Student: The target is the bacterial sulfur carrier protein ThiS: MMTANNGETTGHYPTTTVNGEPYDPSGNETILDLVSARIGKTLRADGRTVDGSPLGIAVAINGAVIRRAQWAATPVRGVIDVVTAVQGG
The starting minibinder is: SIVNMIKQLLDFLEEEVRKPNPDKEVAKQILEDLQDALITLVPSARGVIEREMDKLFEILENNPPSEELVRKARAVAERMIRLKREEEANQ

The two are predicted to dock like this:
């Protein structure tokens, strides 16, 4: 029980980071949600764009790649790397 | 690193084709992830990557997932990794 740290238990362990920065995910946020918000586009549940265009994005958690088909079922937790070929694209 | 992610994706593809009943849709999704990772590695080669990957998607469309698909995918990846190393050596 981690009550000795002034009663704030949600921020102690484990710490979620995205590209090296602390990140506070929303309650049921998934990798699909994270990627969609980051690129400003709605994605299909299988991680494809609505119009079928390639994303140029790769995601890893704790050094392990998360395939796009798994994004919708993968919670935002751990050391997350989102690698993109095109900034803002 | 992105090279490590590419290697993991190739391993996932190999694992899938070696299953008793490989899933064509799963294999296609792995190739899509591989394509994105390769474009991330060598953005300057996007056109070449897309053309090479289109050949693999066509093979998968017309054939069950196979070890030949894995070998071709590894060949594309090795070529792009080599190209990236050459780009870095010229900087």
């Amino acid at each position: 029980m981690m009550t000795a740290n002034n009663g704030e238990t949600t921020g102690h362990y484990p710490t979620t980071t995205v590209n090296g920065e602390p990140y506070d995910p929303s309650g049921n946020e998934t990798i699909l949600d994270l990627v969609s918000a980051r690129i400003g586009k709605t994605l299909r549940a299988d991680g494809r764009t609505v119009d079928g265009s390639p994303l140029g994005i790769a995601v890893a958690i704790n050094g392990a790649v998360i395939r796009r088909a798994q994004w919708a079922a993968t919670p935002v937790r751990g050391v997350i790397d989102v690698v993109t070929a095109v900034q803002g694209g | 690193s992105i090279v490590n992610m590419i290697k993991q994706l190739l391993d996932f593809l190999e694992e899938e084709v070696r299953k008793p009943n490989p899933d064509k849709e799963v294999a296609k999704q792995i190739l899509e992830d591989l394509q994105d990772a390769l474009i991330t590695l060598v953005p300057s080669a996007r056109g070449v990557i897309e053309r090479e990957m289109d050949k693999l998607f066509e093979i998968l469309e017309n054939n069950p997932p196979s070890e030949e698909l894995v070998r071709k995918a590894r060949a594309v990846a090795e070529r792009m990794i080599r190209l990236k190393r050459e780009e870095e050596a010229n900087q």
Where do they meet?

Tutor: The binder's first helix covers the target's Ala58 to Ala60 and Val65. Its second runs past the target's Arg48, Arg67 and Arg68 toward Gly56, Val83 and Thr84. All structures and outcomes here are computed, not measured, so real binding may differ.

Student: True or false: phenylalanine in place of Ile2, with histidine in place of Asp33, is predicted to outperform the start.

Tutor: False, it falls far short. Ile2 only grazes the target's Ala58, but Asp33 forms a salt bridge and a backbone hydrogen bond with target Arg68. The mutant has no reliable placement, possibly from losing that acid, though either change could be responsible.

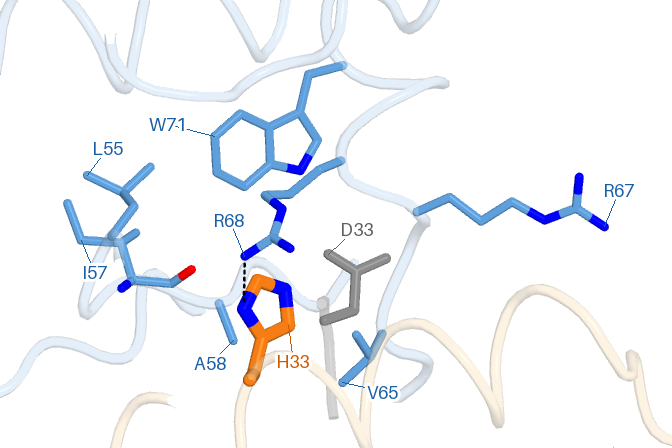
Histidine in place of Asp33 near target Arg67 and Arg68, with the old side chain gray, the new orange and target residues blue. Here and below, any dashes link polar atoms that lie close in one sampled model; some don't hold up in repeat predictions, and the text doesn't count them.

Student: Would I regret ordering valine in place of Thr40, with isoleucine in place of Pro43?

Tutor: No, predicted binding improves greatly, making this the incumbent, the design we build on. Val40 gives up threonine's hydrogen bond to the target's Gly56 backbone and rests against Gly56, Ile57, Val83 and Thr84. Ile43, in a loop, keeps proline's contact with target Ala85. Nonpolar packing may suit this patch, but the credit cannot be divided.

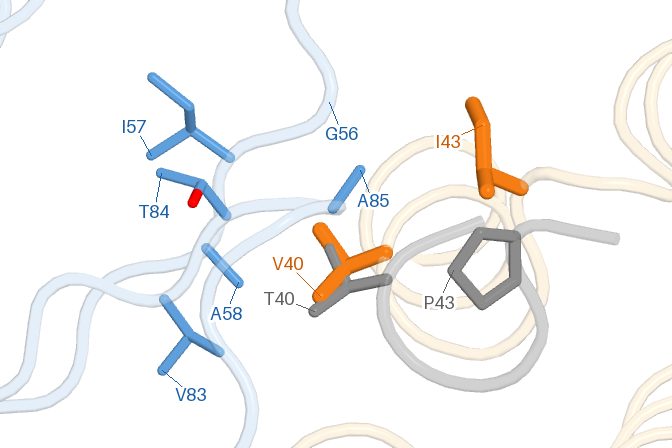
Valine in place of Thr40 and isoleucine in place of Pro43, near target Gly56, Val83 and Ala85.

Student: Explain what phenylalanine in place of Leu9 does.

Tutor: It enhances predicted binding and is kept. Leucine touches the target's Val65, while the larger ring also reaches Arg67, which plausibly explains the gain.

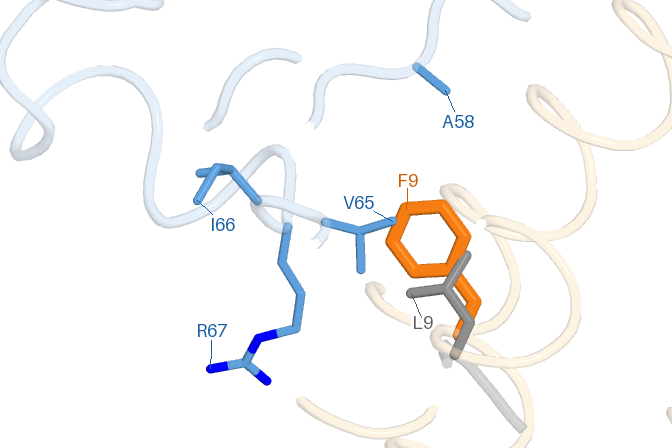
Phenylalanine in place of Leu9, beside target Val65 and Arg67.

Student: True or false: isoleucine in place of both Met5 and Val76 is expected to beat the incumbent.

Tutor: False, it does far worse. Met5 lies across the target's Ala58, Val59, Ala60 and Val65, whereas the shorter, branched isoleucine misses Val59 and Ala60. Binder position 76, in helix four, makes no lasting target contact, so methionine's lost reach is the likelier cause.

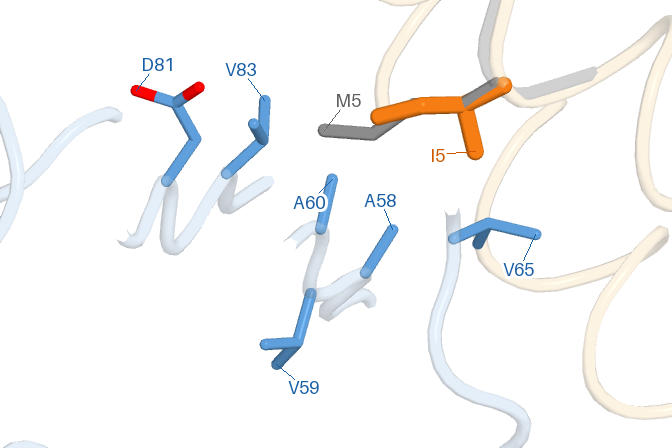
Isoleucine in place of Met5, near target Ala58, Val59, Ala60 and Val65.

Student: Would I regret lysine in place of Arg82?

Tutor: Not really; predicted binding is about the same, and the incumbent stays. Neither side chain steadily engages the target from helix four.

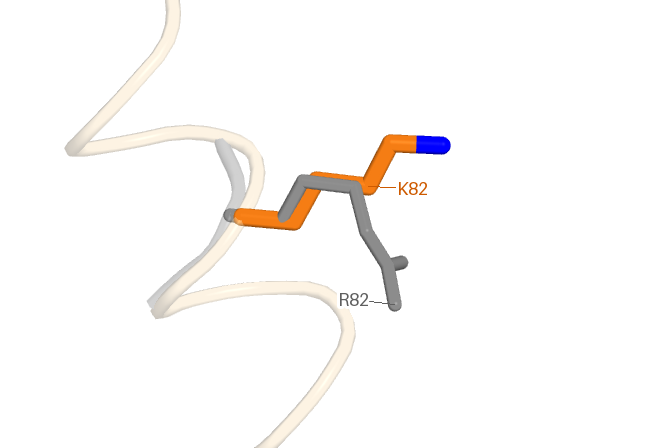
Lysine in place of Arg82, with no target residue near enough to draw.

Student: What does leucine in place of both Phe9 and Phe12 do?

Tutor: It leaves predicted binding essentially unchanged, so both rings stay. Each ring touches the target's Val65 and Arg67, while Leu9 keeps only Val65 and Leu12 only Arg67. Elsewhere, binder Val40 gains target Ile57 and binder Ile30 loses Arg67. Given Phe9's earlier benefit, the contacts don't readily explain the tie.

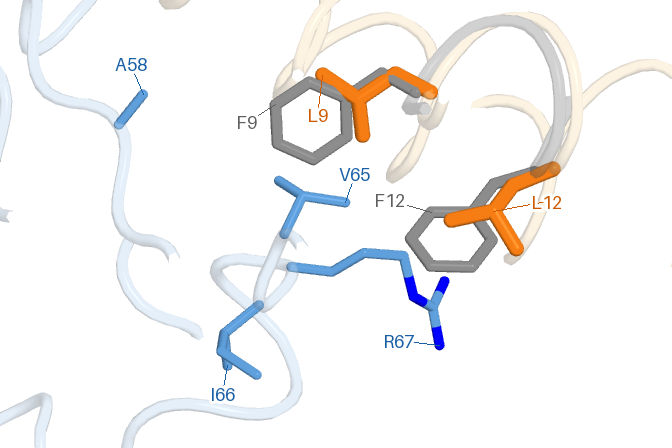
Leucine in place of Phe9 and Phe12, beside target Val65 and Arg67.

Student: True or false: tyrosine in place of Phe12, with glutamate in place of Gly47, improves modelled binding.

Tutor: False, mutant and incumbent roughly tie. Tyrosine preserves the ring's contacts with target Val65 and Arg67, and binder position 47, in helix three, has no steady partner either way.

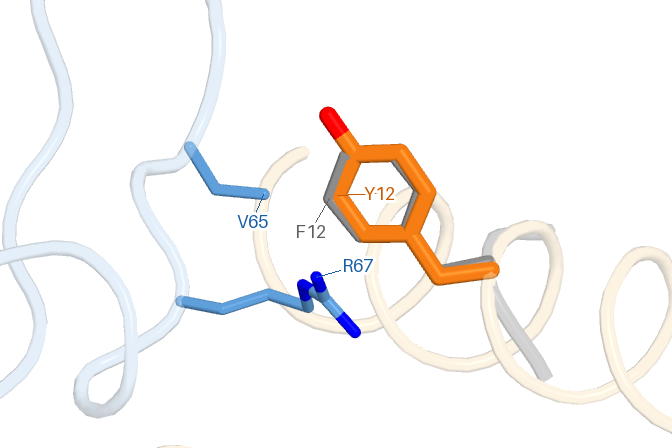
Tyrosine in place of Phe12, beside target Val65 and Arg67.

Student: Is tyrosine in place of both Gln29 and Asp36 an order I'd regret?

Tutor: Probably; predicted binding gets much worse. Gln29 hardly reaches the target, while Tyr29 meets its Arg48, Arg68 and Ala69 and bonds to its Asp46 backbone. But Tyr36 forfeits aspartate's hydrogen bonds to the target's Leu55 and Gly56 backbone and its salt bridge to Arg68. Those losses may outweigh the added packing, though other contacts shift too.

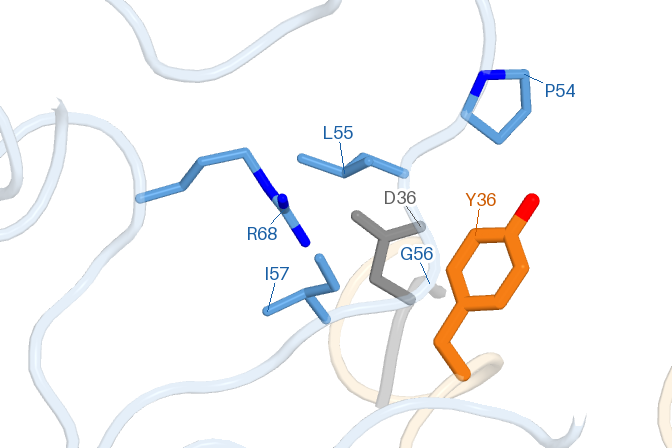
Tyrosine in place of Asp36, near target Leu55, Gly56 and Arg68.

Student: Explain the effect of tyrosine in place of Phe12 with isoleucine in place of Val40.

Tutor: Predicted binding holds level, and neither is kept. Tyr12 adds a hydrogen bond to the target's Val65 backbone, and Ile40 extends valine's packing to target Ile57, Ala58 and Ala85. Extra contacts need not make a better design.

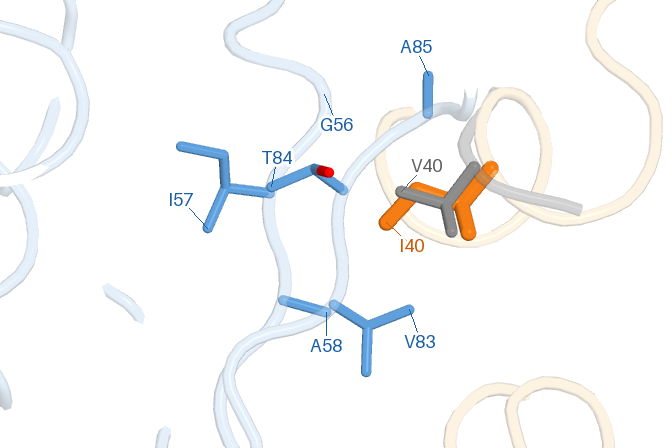
Isoleucine in place of Val40, near target Gly56 to Ala58 and Val83 to Ala85.

Student: True or false: proline in place of Ile30, with arginine in place of Val40, is predicted to surpass the incumbent.

Tutor: False, it does far worse, with no dependable bound arrangement. Ile30 ordinarily leans on the target's Arg67, and Val40 on its Gly56, Val83 and Thr84. Proline could disrupt helix two, and arginine brings bulk and charge to a snug patch. Either might suffice.

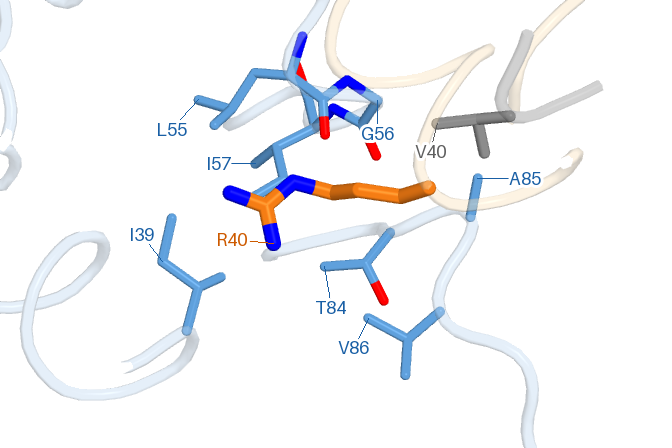
Arginine in place of Val40, overlaid on the earlier design's pose, near target Gly56, Thr84 and Ala85.

Student: Would I regret leucine in place of Lys28, with alanine in place of Val40?

Tutor: No, predicted binding improves, and this becomes the incumbent. Leu28 merely brushes the target's Arg48 but removes a positive charge beside it. Ala40 still touches target Val83 and Thr84, while binder Ile39 takes over the Gly56 contact. Binder Ile2 also gains target Val83, and binder Glu32 pairs with target Arg68. Less repulsion, a closer fit or both could be helping.

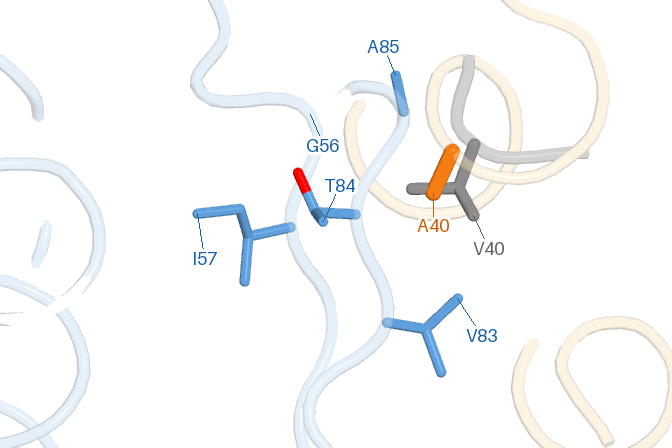
Alanine in place of Val40, near target Gly56, Val83 and Thr84.

Student: What happens with alanine in place of Asp36 and glutamate in place of Ala37?

Tutor: Predicted binding is severely impaired, and no trustworthy complex emerges. Alanine cannot reproduce Asp36's bonds to the target's Leu55, Gly56 and Arg68. Glutamate may also crowd the spot where Ala37 skims target Ala58.

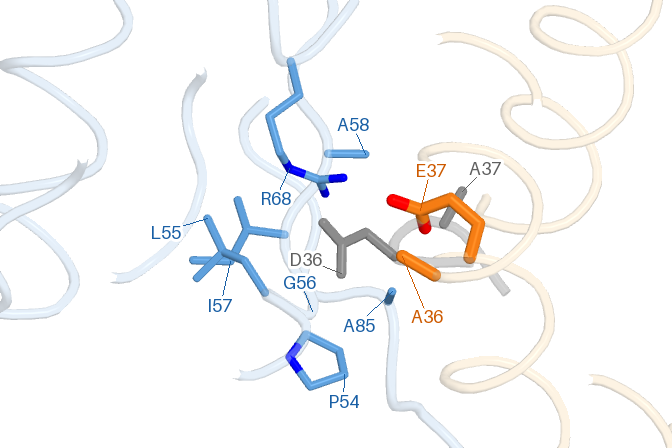
Alanine in place of Asp36 and glutamate in place of Ala37, near target Gly56, Ala58 and Arg68.

Student: True or false: glutamate in place of Ala40 is expected to bind better.

Tutor: False, it is expected to be far worse. Alanine nestles against the target's Val83 and Thr84, while the mutant cannot be placed with confidence. This single change suggests that the patch tolerates a long, charged side chain poorly.

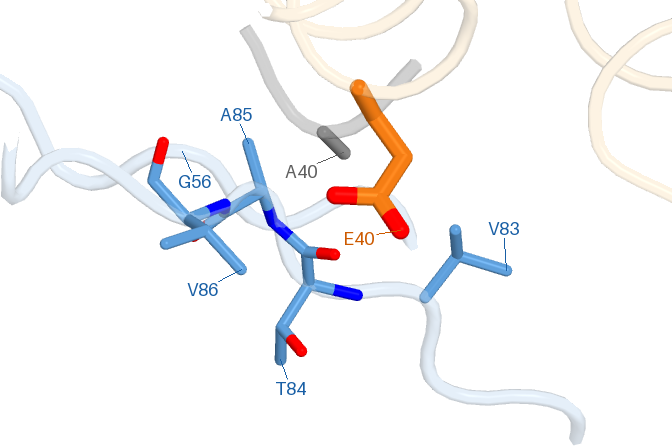
Glutamate in place of Ala40, near target Val83, Thr84 and Ala85.

Student: Would I regret ordering leucine in place of Asp36?

Tutor: Probably; predicted binding drops sharply. Leucine finds packing along the target's Gly56 to Ala58 and Val83 to Ala85, but loses the backbone hydrogen bonds and the Arg68 salt bridge. With only one change, this is the clearest sign that aspartate's polar bonds matter.

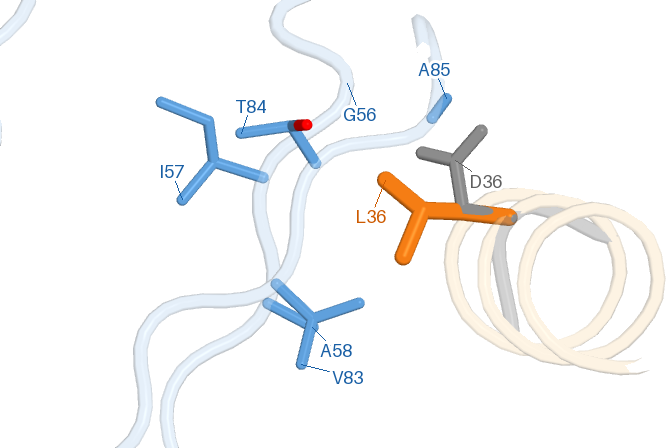
Leucine in place of Asp36, with the old binder overlaid on the new pose, near target Gly56, Ala58 and Val83.

Student: Explain what methionine in place of Phe12 does alongside arginine in place of Gln35.

Tutor: Predicted binding barely moves, so the incumbent stands. Met12 retains the contacts with target Val65 and Arg67. Arg35 touches target Pro54 as glutamine does, but sits near the positive Arg68, whose bridge to binder Glu32 disappears at no evident net cost.

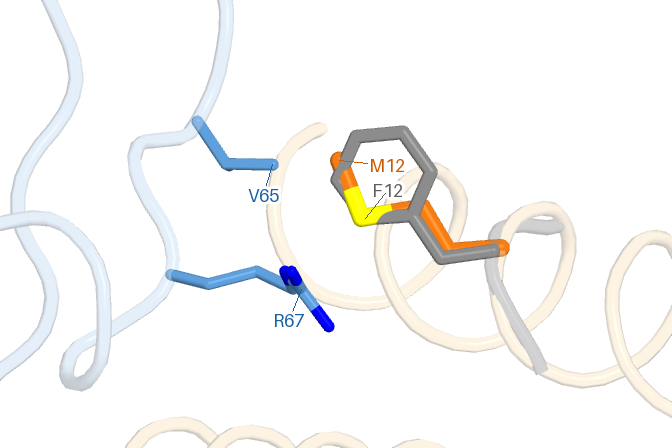
Methionine in place of Phe12, beside target Val65 and Arg67.

Student: True or false: glutamate in place of Phe12, with aspartate in place of Gln29, is predicted to outperform the incumbent.

Tutor: False, it underperforms badly. Glu12 forms a salt bridge with target Arg67, and Asp29 turns a glancing contact with target Arg48 into another. However, the ring's packing on Val65 and Arg67 goes, as does binder Glu25's bridge to Arg48. Charge pairing may be a poor substitute for that nonpolar cover, though neither change is isolated.

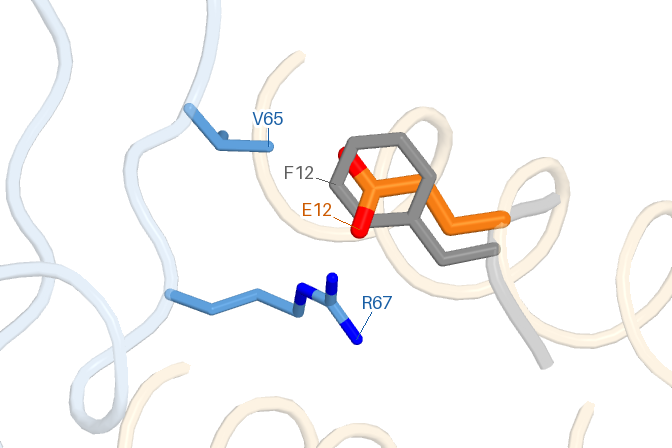
Glutamate in place of Phe12, beside target Val65 and Arg67.

Student: Which design comes out best overall?

Tutor: The one carrying Phe9, Leu28, Ala40 and Ile43, which has a confidently modelled interface and is predicted to bind far better than the start: SIVNMIKQFLDFLEEEVRKPNPDKEVALQILEDLQDALIALVISARGVIEREMDKLFEILENNPPSEELVRKARAVAERMIRLKREEEANQ

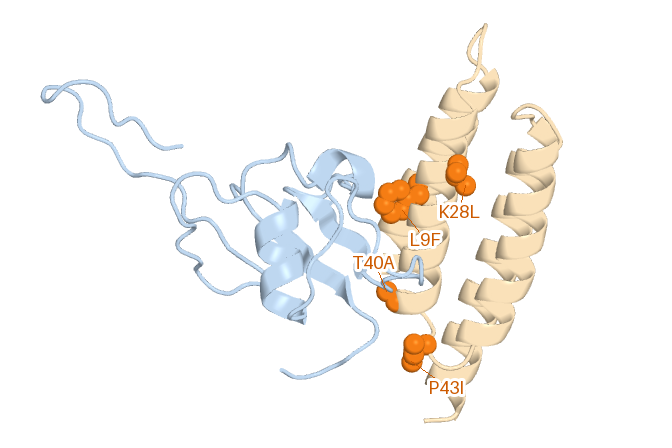
The final complex, with the target pale blue, the binder pale orange and side chains that differ from the start as orange spheres.

Student: So what does this target want from a binder?

Tutor: The predictions favor Asp36, bonded to the target's Leu55 and Gly56 backbone and to Arg68, probably supported by binder Asp33. On helix one, they favor Met5 reaching across the target's strand and Phe9 against its Val65 and Arg67. Binder position 12 appears to accept aromatic or other hydrophobic side chains.

Binder position 40 does well when nonpolar, and alanine is enough. The best design also has Ile43 against target Ala85 and an uncharged Leu28 near target Arg48, though neither is tested alone. The predictions argue against replacing Asp36 or putting charge at binder position 40 and, less certainly, against an acid at 12 or proline within helix two.